# Designing a minibinder against a DUF5783 protein

The target is a DUF5783 family protein from Halomicroarcula laminariae, or possibly one domain of it. The site is mostly helical, with a little loop and strand at its edge.

Target sequence: MTDFDPEQFEDKYANYFPQLQKAYQQAFEVMNDRYDSELVHAIDQQILNESEPFYDDDQGFYVELPESPVDRLTAIIVDDEKLSTVLEEYVGQIETELHDIFGVER

The starting binder, 75 residues long: SDEEMEELKKKFREAADEVEETVKKYKDIPNAGFFMKIVRELRSKEDYLSADELREIIKLLKKIKREIEREAERQ

Backbone model:
Amino acid sequence: MTDFDPEQFEDKYANYFPQLQKAYQQAFEVMNDRYDSELVHAIDQQILNESEPFYDDDQGFYVELPESPVDRLTAIIVDDEKLSTVLEEYVGQIETELHDIFGVER
Amino acid sequence: SDEEMEELKKKFREAADEVEETVKKYKDIPNAGFFMKIVRELRSKEDYLSADELREIIKLLKKIKREIEREAERQ
Repeated sequence: MTDFDPEQFEDKYANYFPQLQKAYQQAFEVMNDRYDSELVHAIDQQILNESEPFYDDDQGFYVELPESPVDRLTAIIVDDEKLSTVLEEYVGQIETELHDIFGVER
Repeated sequence: SDEEMEELKKKFREAADEVEETVKKYKDIPNAGFFMKIVRELRSKEDYLSADELREIIKLLKKIKREIEREAERQ
């Protein structure tokens, strides 16, 4: 159980890299078991590579996506509605893993 | 010292370059995007890090490279 300090999260990659890596890795594994592996890899490589996790005392952990996230996926062809649904699930999974790993209740 | 800091920044940039090269070599590993975002973020902080922080981050970057290689072996 990591002792979470919101002030330390302002420099999150220097302070919490193993926890952030674990959250993203575990979310990837859940999504890769649930959906086509090629799609999940593409989302990770083309959309989530510019995502950013944040923490707020009221909301907890949340992940912001880059602008026009659906348009960034070029590695495969997939319906926009399906992509939006899978992306929302993936982001939600990362947020869940962050809460679990840092021991923060929602 | 200024000379010590320049040497550390050079080592930091070399370690970051090695991670990027390793990600590009094994582009189909899980979390390739995550590793690239981390490297990009750490590079942006180079001028704001103390000597002690640079030493710790150089160690972190080397650990990241090993983790990528370990993951690639599982593929």

The site takes in target Y13, F17, Y24 and F28, along with polar residues such as Q21, D44 and E50. The binder faces it with helices 2 and 3 and the loop leading into helix 2.

Each mutant is built on the baseline, the best design so far, and compared with it. Every structure and outcome here comes from computation, with no assay behind it.

## The loop and the start of helix 2

Q: What does G33N+F35L+K37F do to the starting binder?

A: It brings a large predicted loss. In the baseline, G33 makes a backbone hydrogen bond to target D44, F35 lies against target Q21, and K37 forms a salt bridge with target E52. Phenylalanine cannot keep that charge pair, but the mutant has no reliable pose, so blame is hard to assign.

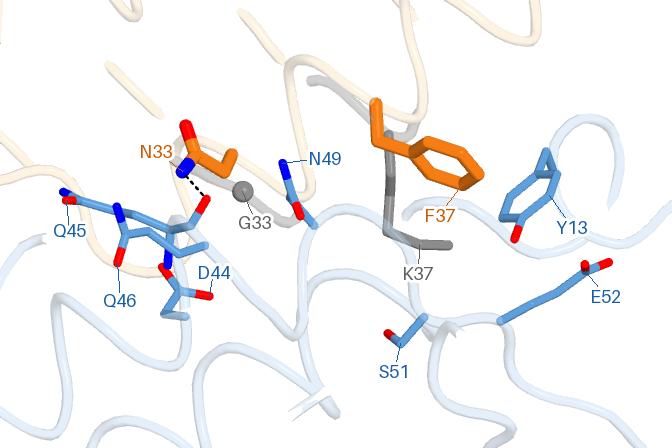
K37F and G33N near target D44, S51 and E52, with old side chains gray, new ones orange and target residues blue. Each close-up shows one of several predicted models, with close polar atoms joined by dashes; the text goes by what most predictions agree on, which may be fewer bonds.

Q: How does P30L+N31T+G33K fare?

A: Predicted binding is weaker, and the pose is again uncertain. P30 normally rests on target F28, and N31 on target Y24 and Q25. Losing the rigid proline or adding bulk at G33 could unsettle this approach to the target.

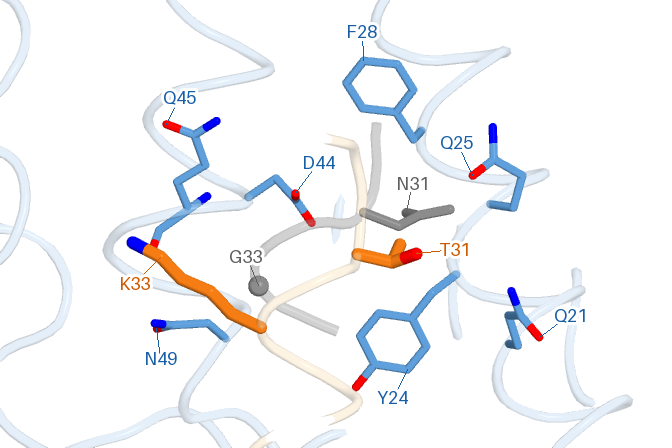
N31T and G33K near target Y24, Q25 and D44.

Q: What about D28S+E67Q?

A: The modelled interaction is about unchanged. S28 keeps the backbone hydrogen bond to target H41. On helix 3, Q67 packs and hydrogen-bonds with target Q21, which E67 only grazed, yet no net benefit follows. The baseline stays.

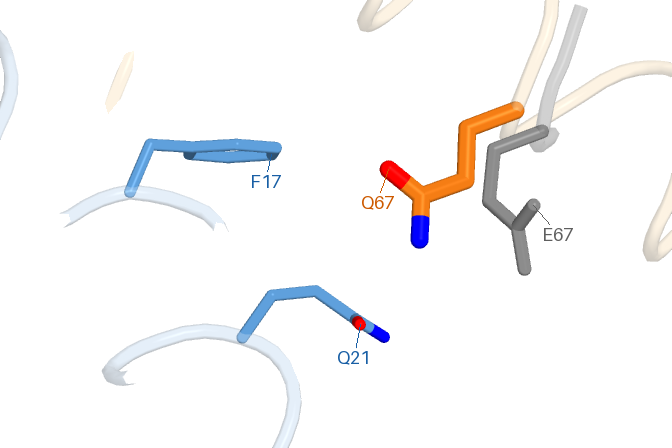
E67Q beside target F17 and Q21.

Q: And N31L+E41D?

A: This mutant is expected to be a stronger binder and becomes the baseline. L31 keeps the asparagine's contacts and also reaches target F28, plausibly because leucine suits an aromatic surface. D41 still touches target Y13 and remains near the like charge of target E52. Binder R40 gains a salt bridge to target E50. Neither swap is tested alone.

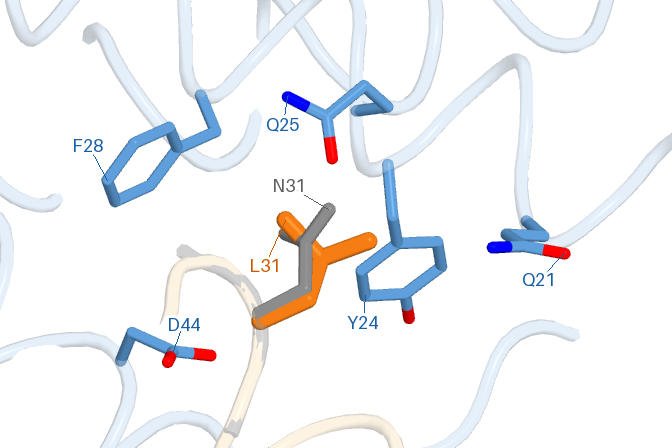
N31L among target Y24, Q25 and F28.

Q: What comes of E21A+D28L?

A: The result is a predicted gain, and both swaps carry forward. L28 keeps the backbone bond to target H41 and adds side-chain packing against it, which may help. Binder position 21, on helix 1, makes no lasting contact before or after. Elsewhere, binder L42 meets target F17.

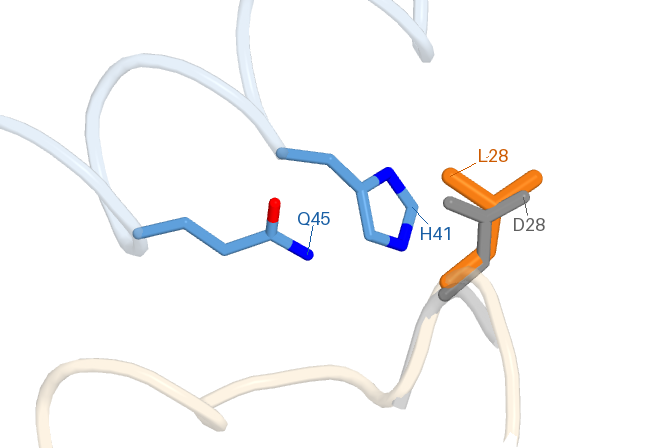
D28L beside target H41 and Q45.

## The helical face and its borders

Q: How does I38Y+I64K compare?

A: The modelled interaction gets much weaker. Y38 still touches target Y13 and F17, and K64 retains F17 while adding a hydrogen bond to target Q21. However, binder K37 loses its salt bridge and F34 its backbone bond to target D44. A bulky ring and a charge may fit poorly where isoleucines met this hydrophobic patch.

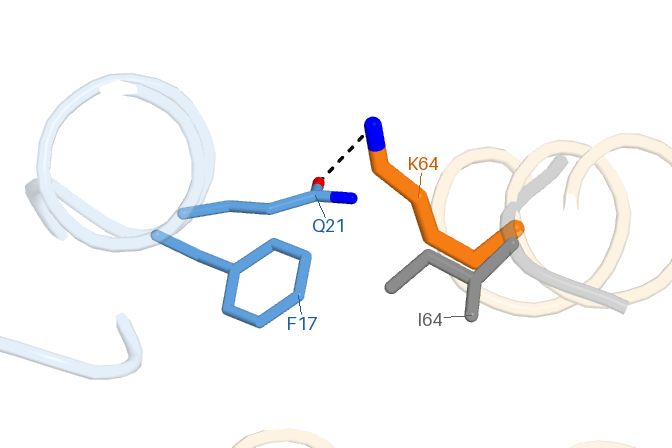
I64K next to target F17 and Q21.

Q: What happens with G33A+F34Y?

A: Predicted binding is far weaker, with no dependable pose. Both original residues make backbone bonds to target D44, and F34 nestles among target L20, Q21 and Y24. The swaps add only a methyl and a hydroxyl, suggesting little spare room at one or both positions.

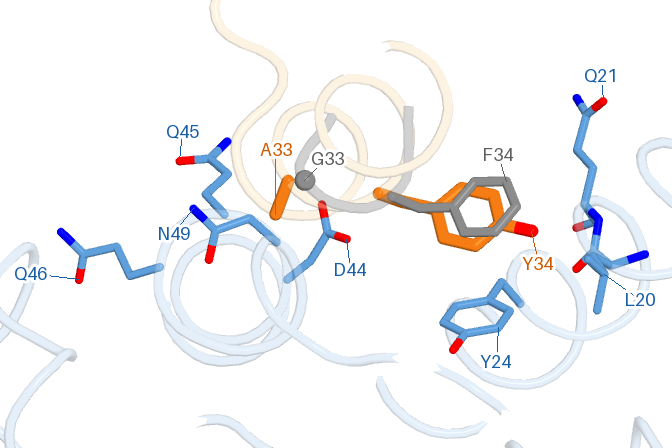
F34Y and G33A laid onto the earlier pose, near target L20, Y24 and D44.

Q: Where does R40I+E67P lead?

A: To a large predicted loss. I40 gives up the arginine's hydrogen bond to the backbone of target N49, and P67 loses the bond to target Q21. Binder G33 and F34 also let go of target D44. Proline may additionally distort helix 3.

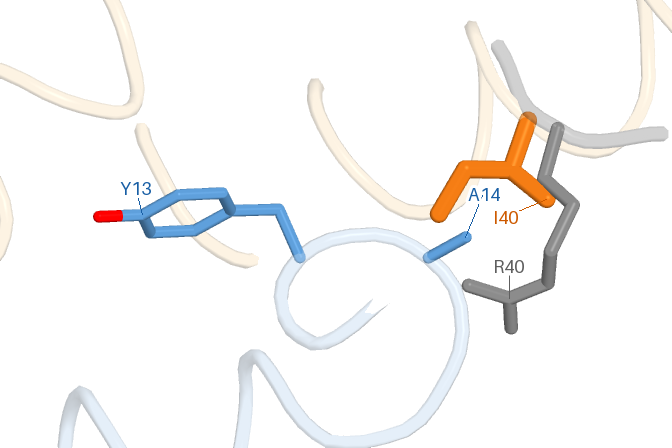
R40I, with the old binder laid onto the new pose, and target Y13 and A14.

Q: What is the effect of I38M+D41I?

A: The mutant is expected to be a much weaker binder. M38 keeps target Y13 and F17, and I41 keeps Y13 while removing an acid near target E52. That looks attractive, but binder F34 and R40 lose hydrogen bonds and I57 leaves target A14. The new shapes may shift how the binder sits.

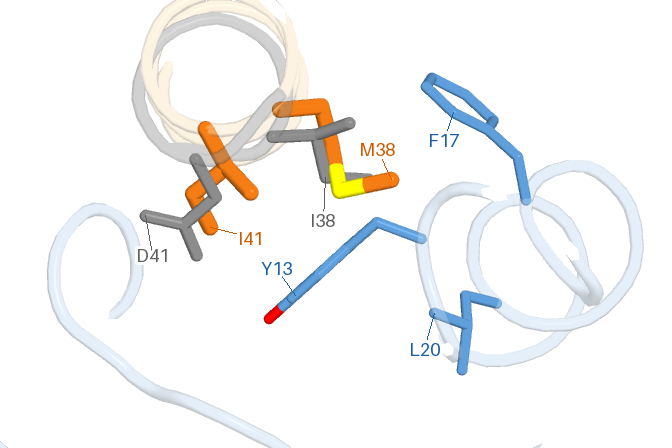
I38M and D41I near target Y13, F17 and L20.

Q: How does P30K+I64V turn out?

A: The modelled interaction gets far weaker, and the binder cannot be placed with confidence. A flexible, charged lysine replaces the proline on target F28, while valine shortens the side chain that met target F17 and Q21. Either could cost packing.

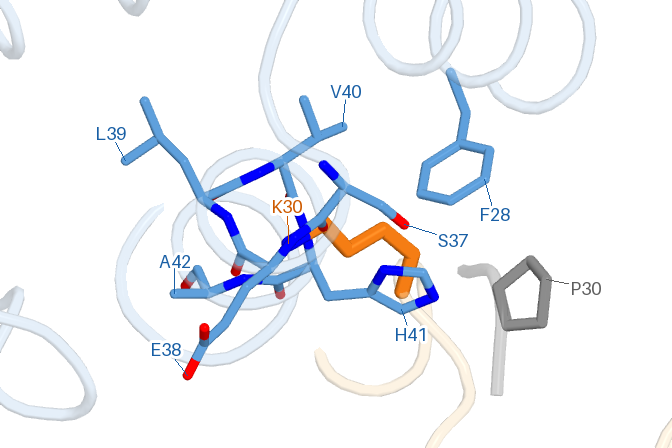
P30K laid onto the earlier pose, near target F28 and H41.

Q: What about K37Y+D41E+E53K?

A: This is a large predicted loss, without a trustworthy pose. Tyrosine cannot reproduce the K37 salt bridge to target E52, a possible cause. Position 41 returns to its starting glutamate, and binder E53 had only brushed target A14 and N15.

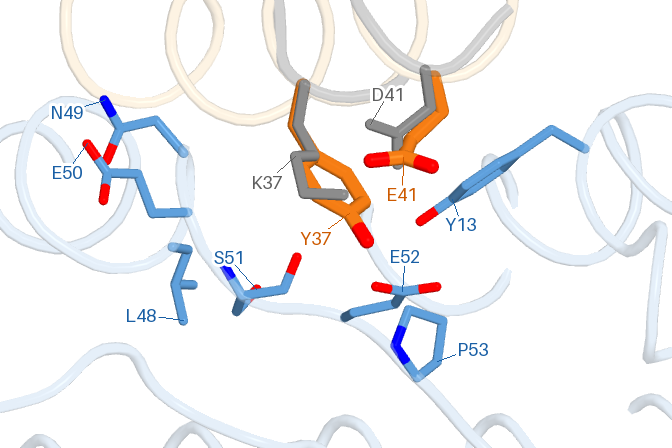
K37Y and D41E laid onto the earlier pose, near target Y13, E50 and E52.

## Around the three helices

Q: What does V19A+K59A do?

A: Predicted binding is much stronger, making this the new baseline. Neither position, on helices 1 and 3, steadily touches the target before or after, so direct contacts do not explain it. Binder F34 and F35 gain packing on target F17 while L42 loses it, perhaps reflecting a small adjustment of the bundle.

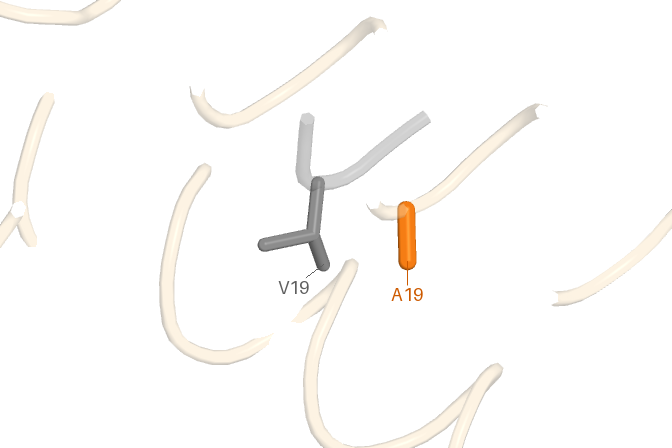
V19A, with no target residue close enough to draw.

Q: How does P30L+L60Y fare?

A: It is expected to be a far weaker binder, and its pose is unresolved. The proline on target F28 is replaced, and a larger, more polar ring takes over from L60 against target Y13 and F17. Either may spoil the fit.

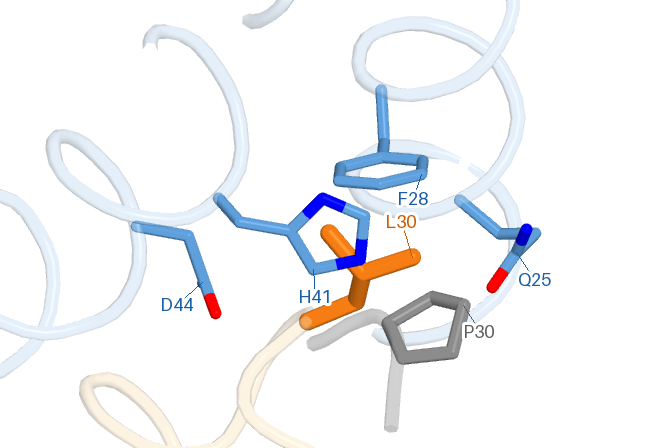
P30L laid onto the earlier pose, near target Q25, F28 and H41.

Q: And P30K+G33P+K45G?

A: The modelled interaction gets much weaker, with no credible pose. Besides changing the residue on target F28, this removes the binder's K45 salt bridge to target D11. Proline at 33 also lacks the backbone NH that could donate a hydrogen bond to target D44.

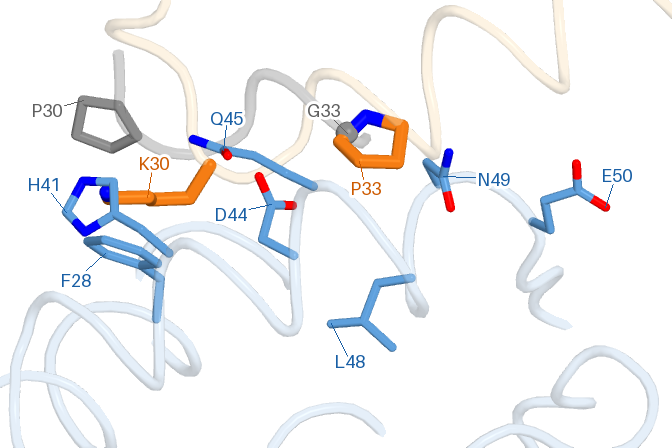
P30K and G33P laid onto the earlier pose, near target F28 and D44.

Q: What follows from M36R+E56H?

A: A predicted gain, and the pair joins the baseline. E56 had no steady partner, whereas H56 packs against target A14 and hydrogen-bonds to its backbone. Binder I57 also meets A14, and K63 reaches target F17. Position 36 has no lasting contact either way, so a better seated helix 3 is a plausible explanation.

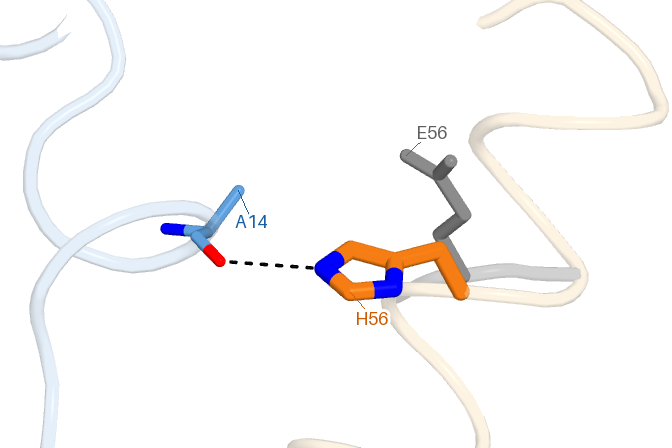
E56H beside target A14.

## The aromatic patch and its rim

Q: What does I29M+F34L+E67V give?

A: Predicted binding is far weaker, and no pose is convincing. Leucine may fill the space among target F17, L20, Q21 and Y24 less well than the F34 ring. Valine also cannot make the E67 side-chain bond to target Q21. Binder I29 had only skimmed the target.

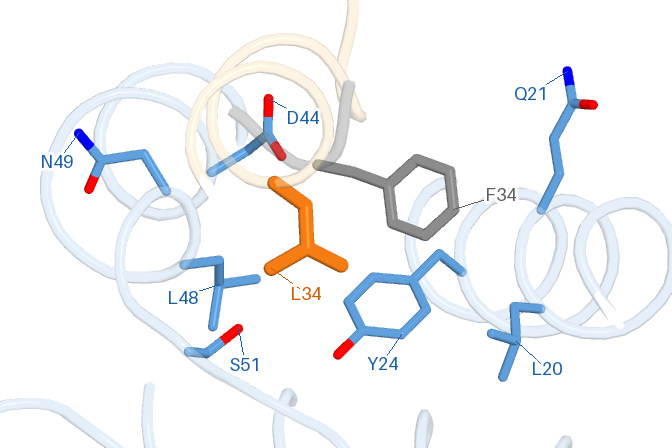
F34L laid onto the earlier pose, near target L20, Q21 and Y24.

Q: How does A16G+I38A+S50N compare?

A: The modelled interaction gets stronger, and all three swaps are kept. A38 still touches target Y13 and F17, while binder positions 16 and 50 stay off the interface. Binder R36 now forms a salt bridge with target E50, although A32 and G33 lose their backbone bonds to target D44. Given the mutants with tyrosine and methionine at 38, a small residue may let helix 2 settle better.

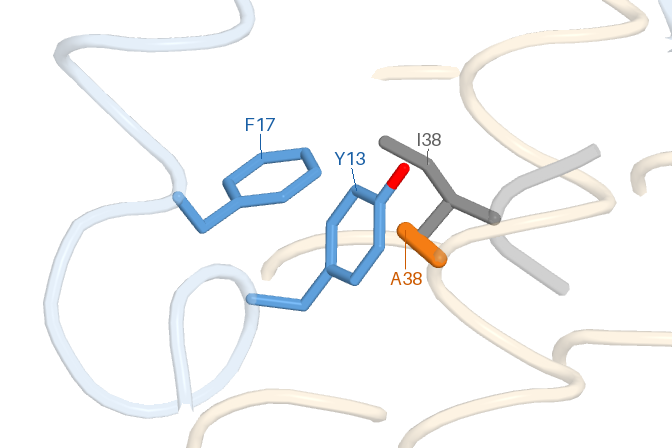
I38A facing target Y13 and F17.

Q: What about R36A+I57V+L60Y?

A: This mutant is expected to be a weaker binder. A36 loses the salt bridge to target E50 and the hydrogen bond to the backbone of target N49. V57 hardly reaches target A14, and Y60 trades A14 for target P18 while keeping F17. Binder A32 and G33 regain their bonds to target D44, apparently without making up the difference.

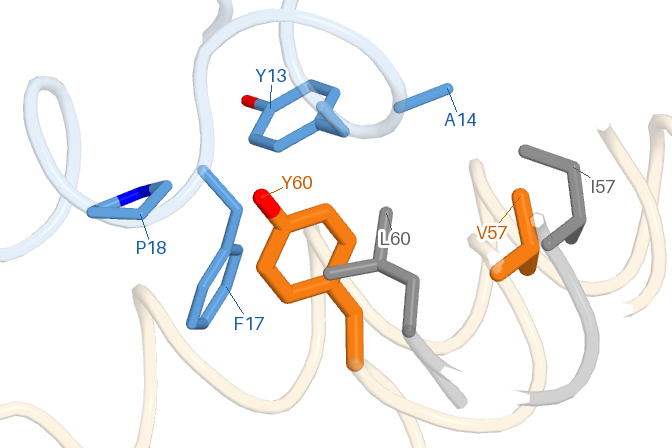
L60Y and I57V near target A14, F17 and P18.

Q: What happens with L31I+L60F+E67L?

A: It brings a large predicted loss. I31 touches target Q21 but no longer reaches target F28. F60 adds target Y13 and L67 meets target F17, yet binder I57 comes away from target A14. Extra hydrophobic contact seems not to compensate for the altered fit.

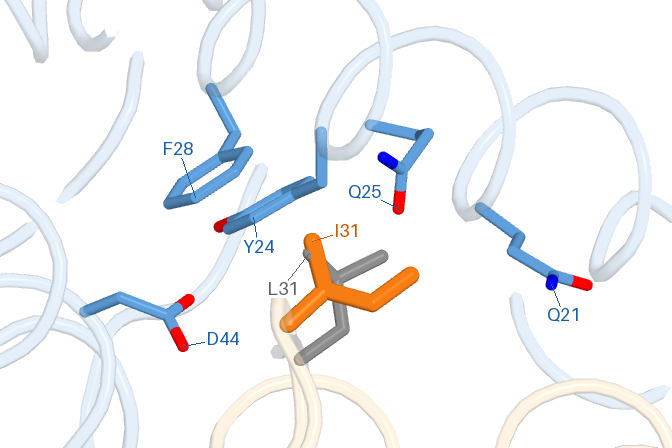
L31I among target Q21, Y24, Q25 and F28.

## What this target wants

The best design is the baseline left by A16G+I38A+S50N. Relative to the start, it carries A16G+V19A+E21A+D28L+N31L+M36R+I38A+E41D+S50N+E56H+K59A. Its modelled interface is confident, and its predicted binding is much stronger.

Final sequence: SDEEMEELKKKFREAGDEAEATVKKYKLIPLAGFFRKAVRDLRSKEDYLNADELRHIIALLKKIKREIEREAERQ

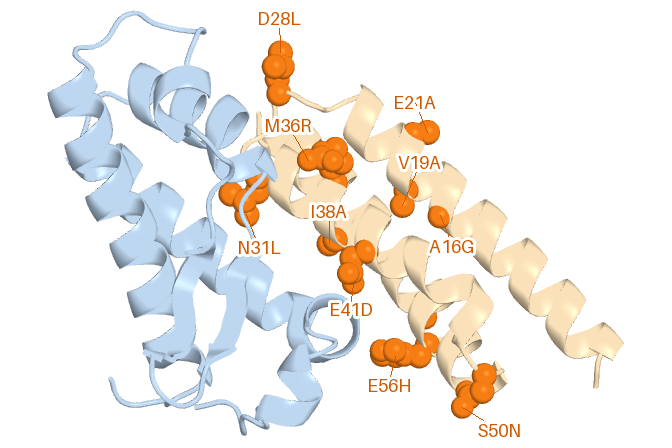
The final complex, with the target pale blue, the binder pale orange and side chains that differ from the start as orange spheres.

Because swaps come in groups, preferences at single positions are inferences. The predictions favor a closely fitted hydrophobic center: binder F34 among target Y13, F17, L20, Q21 and Y24, supported by F35 and a small A38. Aliphatic L60 and I64 cover target F17 from helix 3, while H56 and I57 meet target A14.

In the loop, they favor P30 and L31 against target F28, then glycine at 33. Glycine's small size or flexibility may matter more than its bond to target D44, which the final design lacks. At the rim, they favor basic side chains, with R36 and K37 by target E50 and K45 by target D11.

The predictions argue against replacing binder P30, G33 or F34, and against aromatics at 37 or 60, larger residues at 38, and threonine or isoleucine at 31. Every mutant containing one of those changes has weaker predicted binding than its baseline.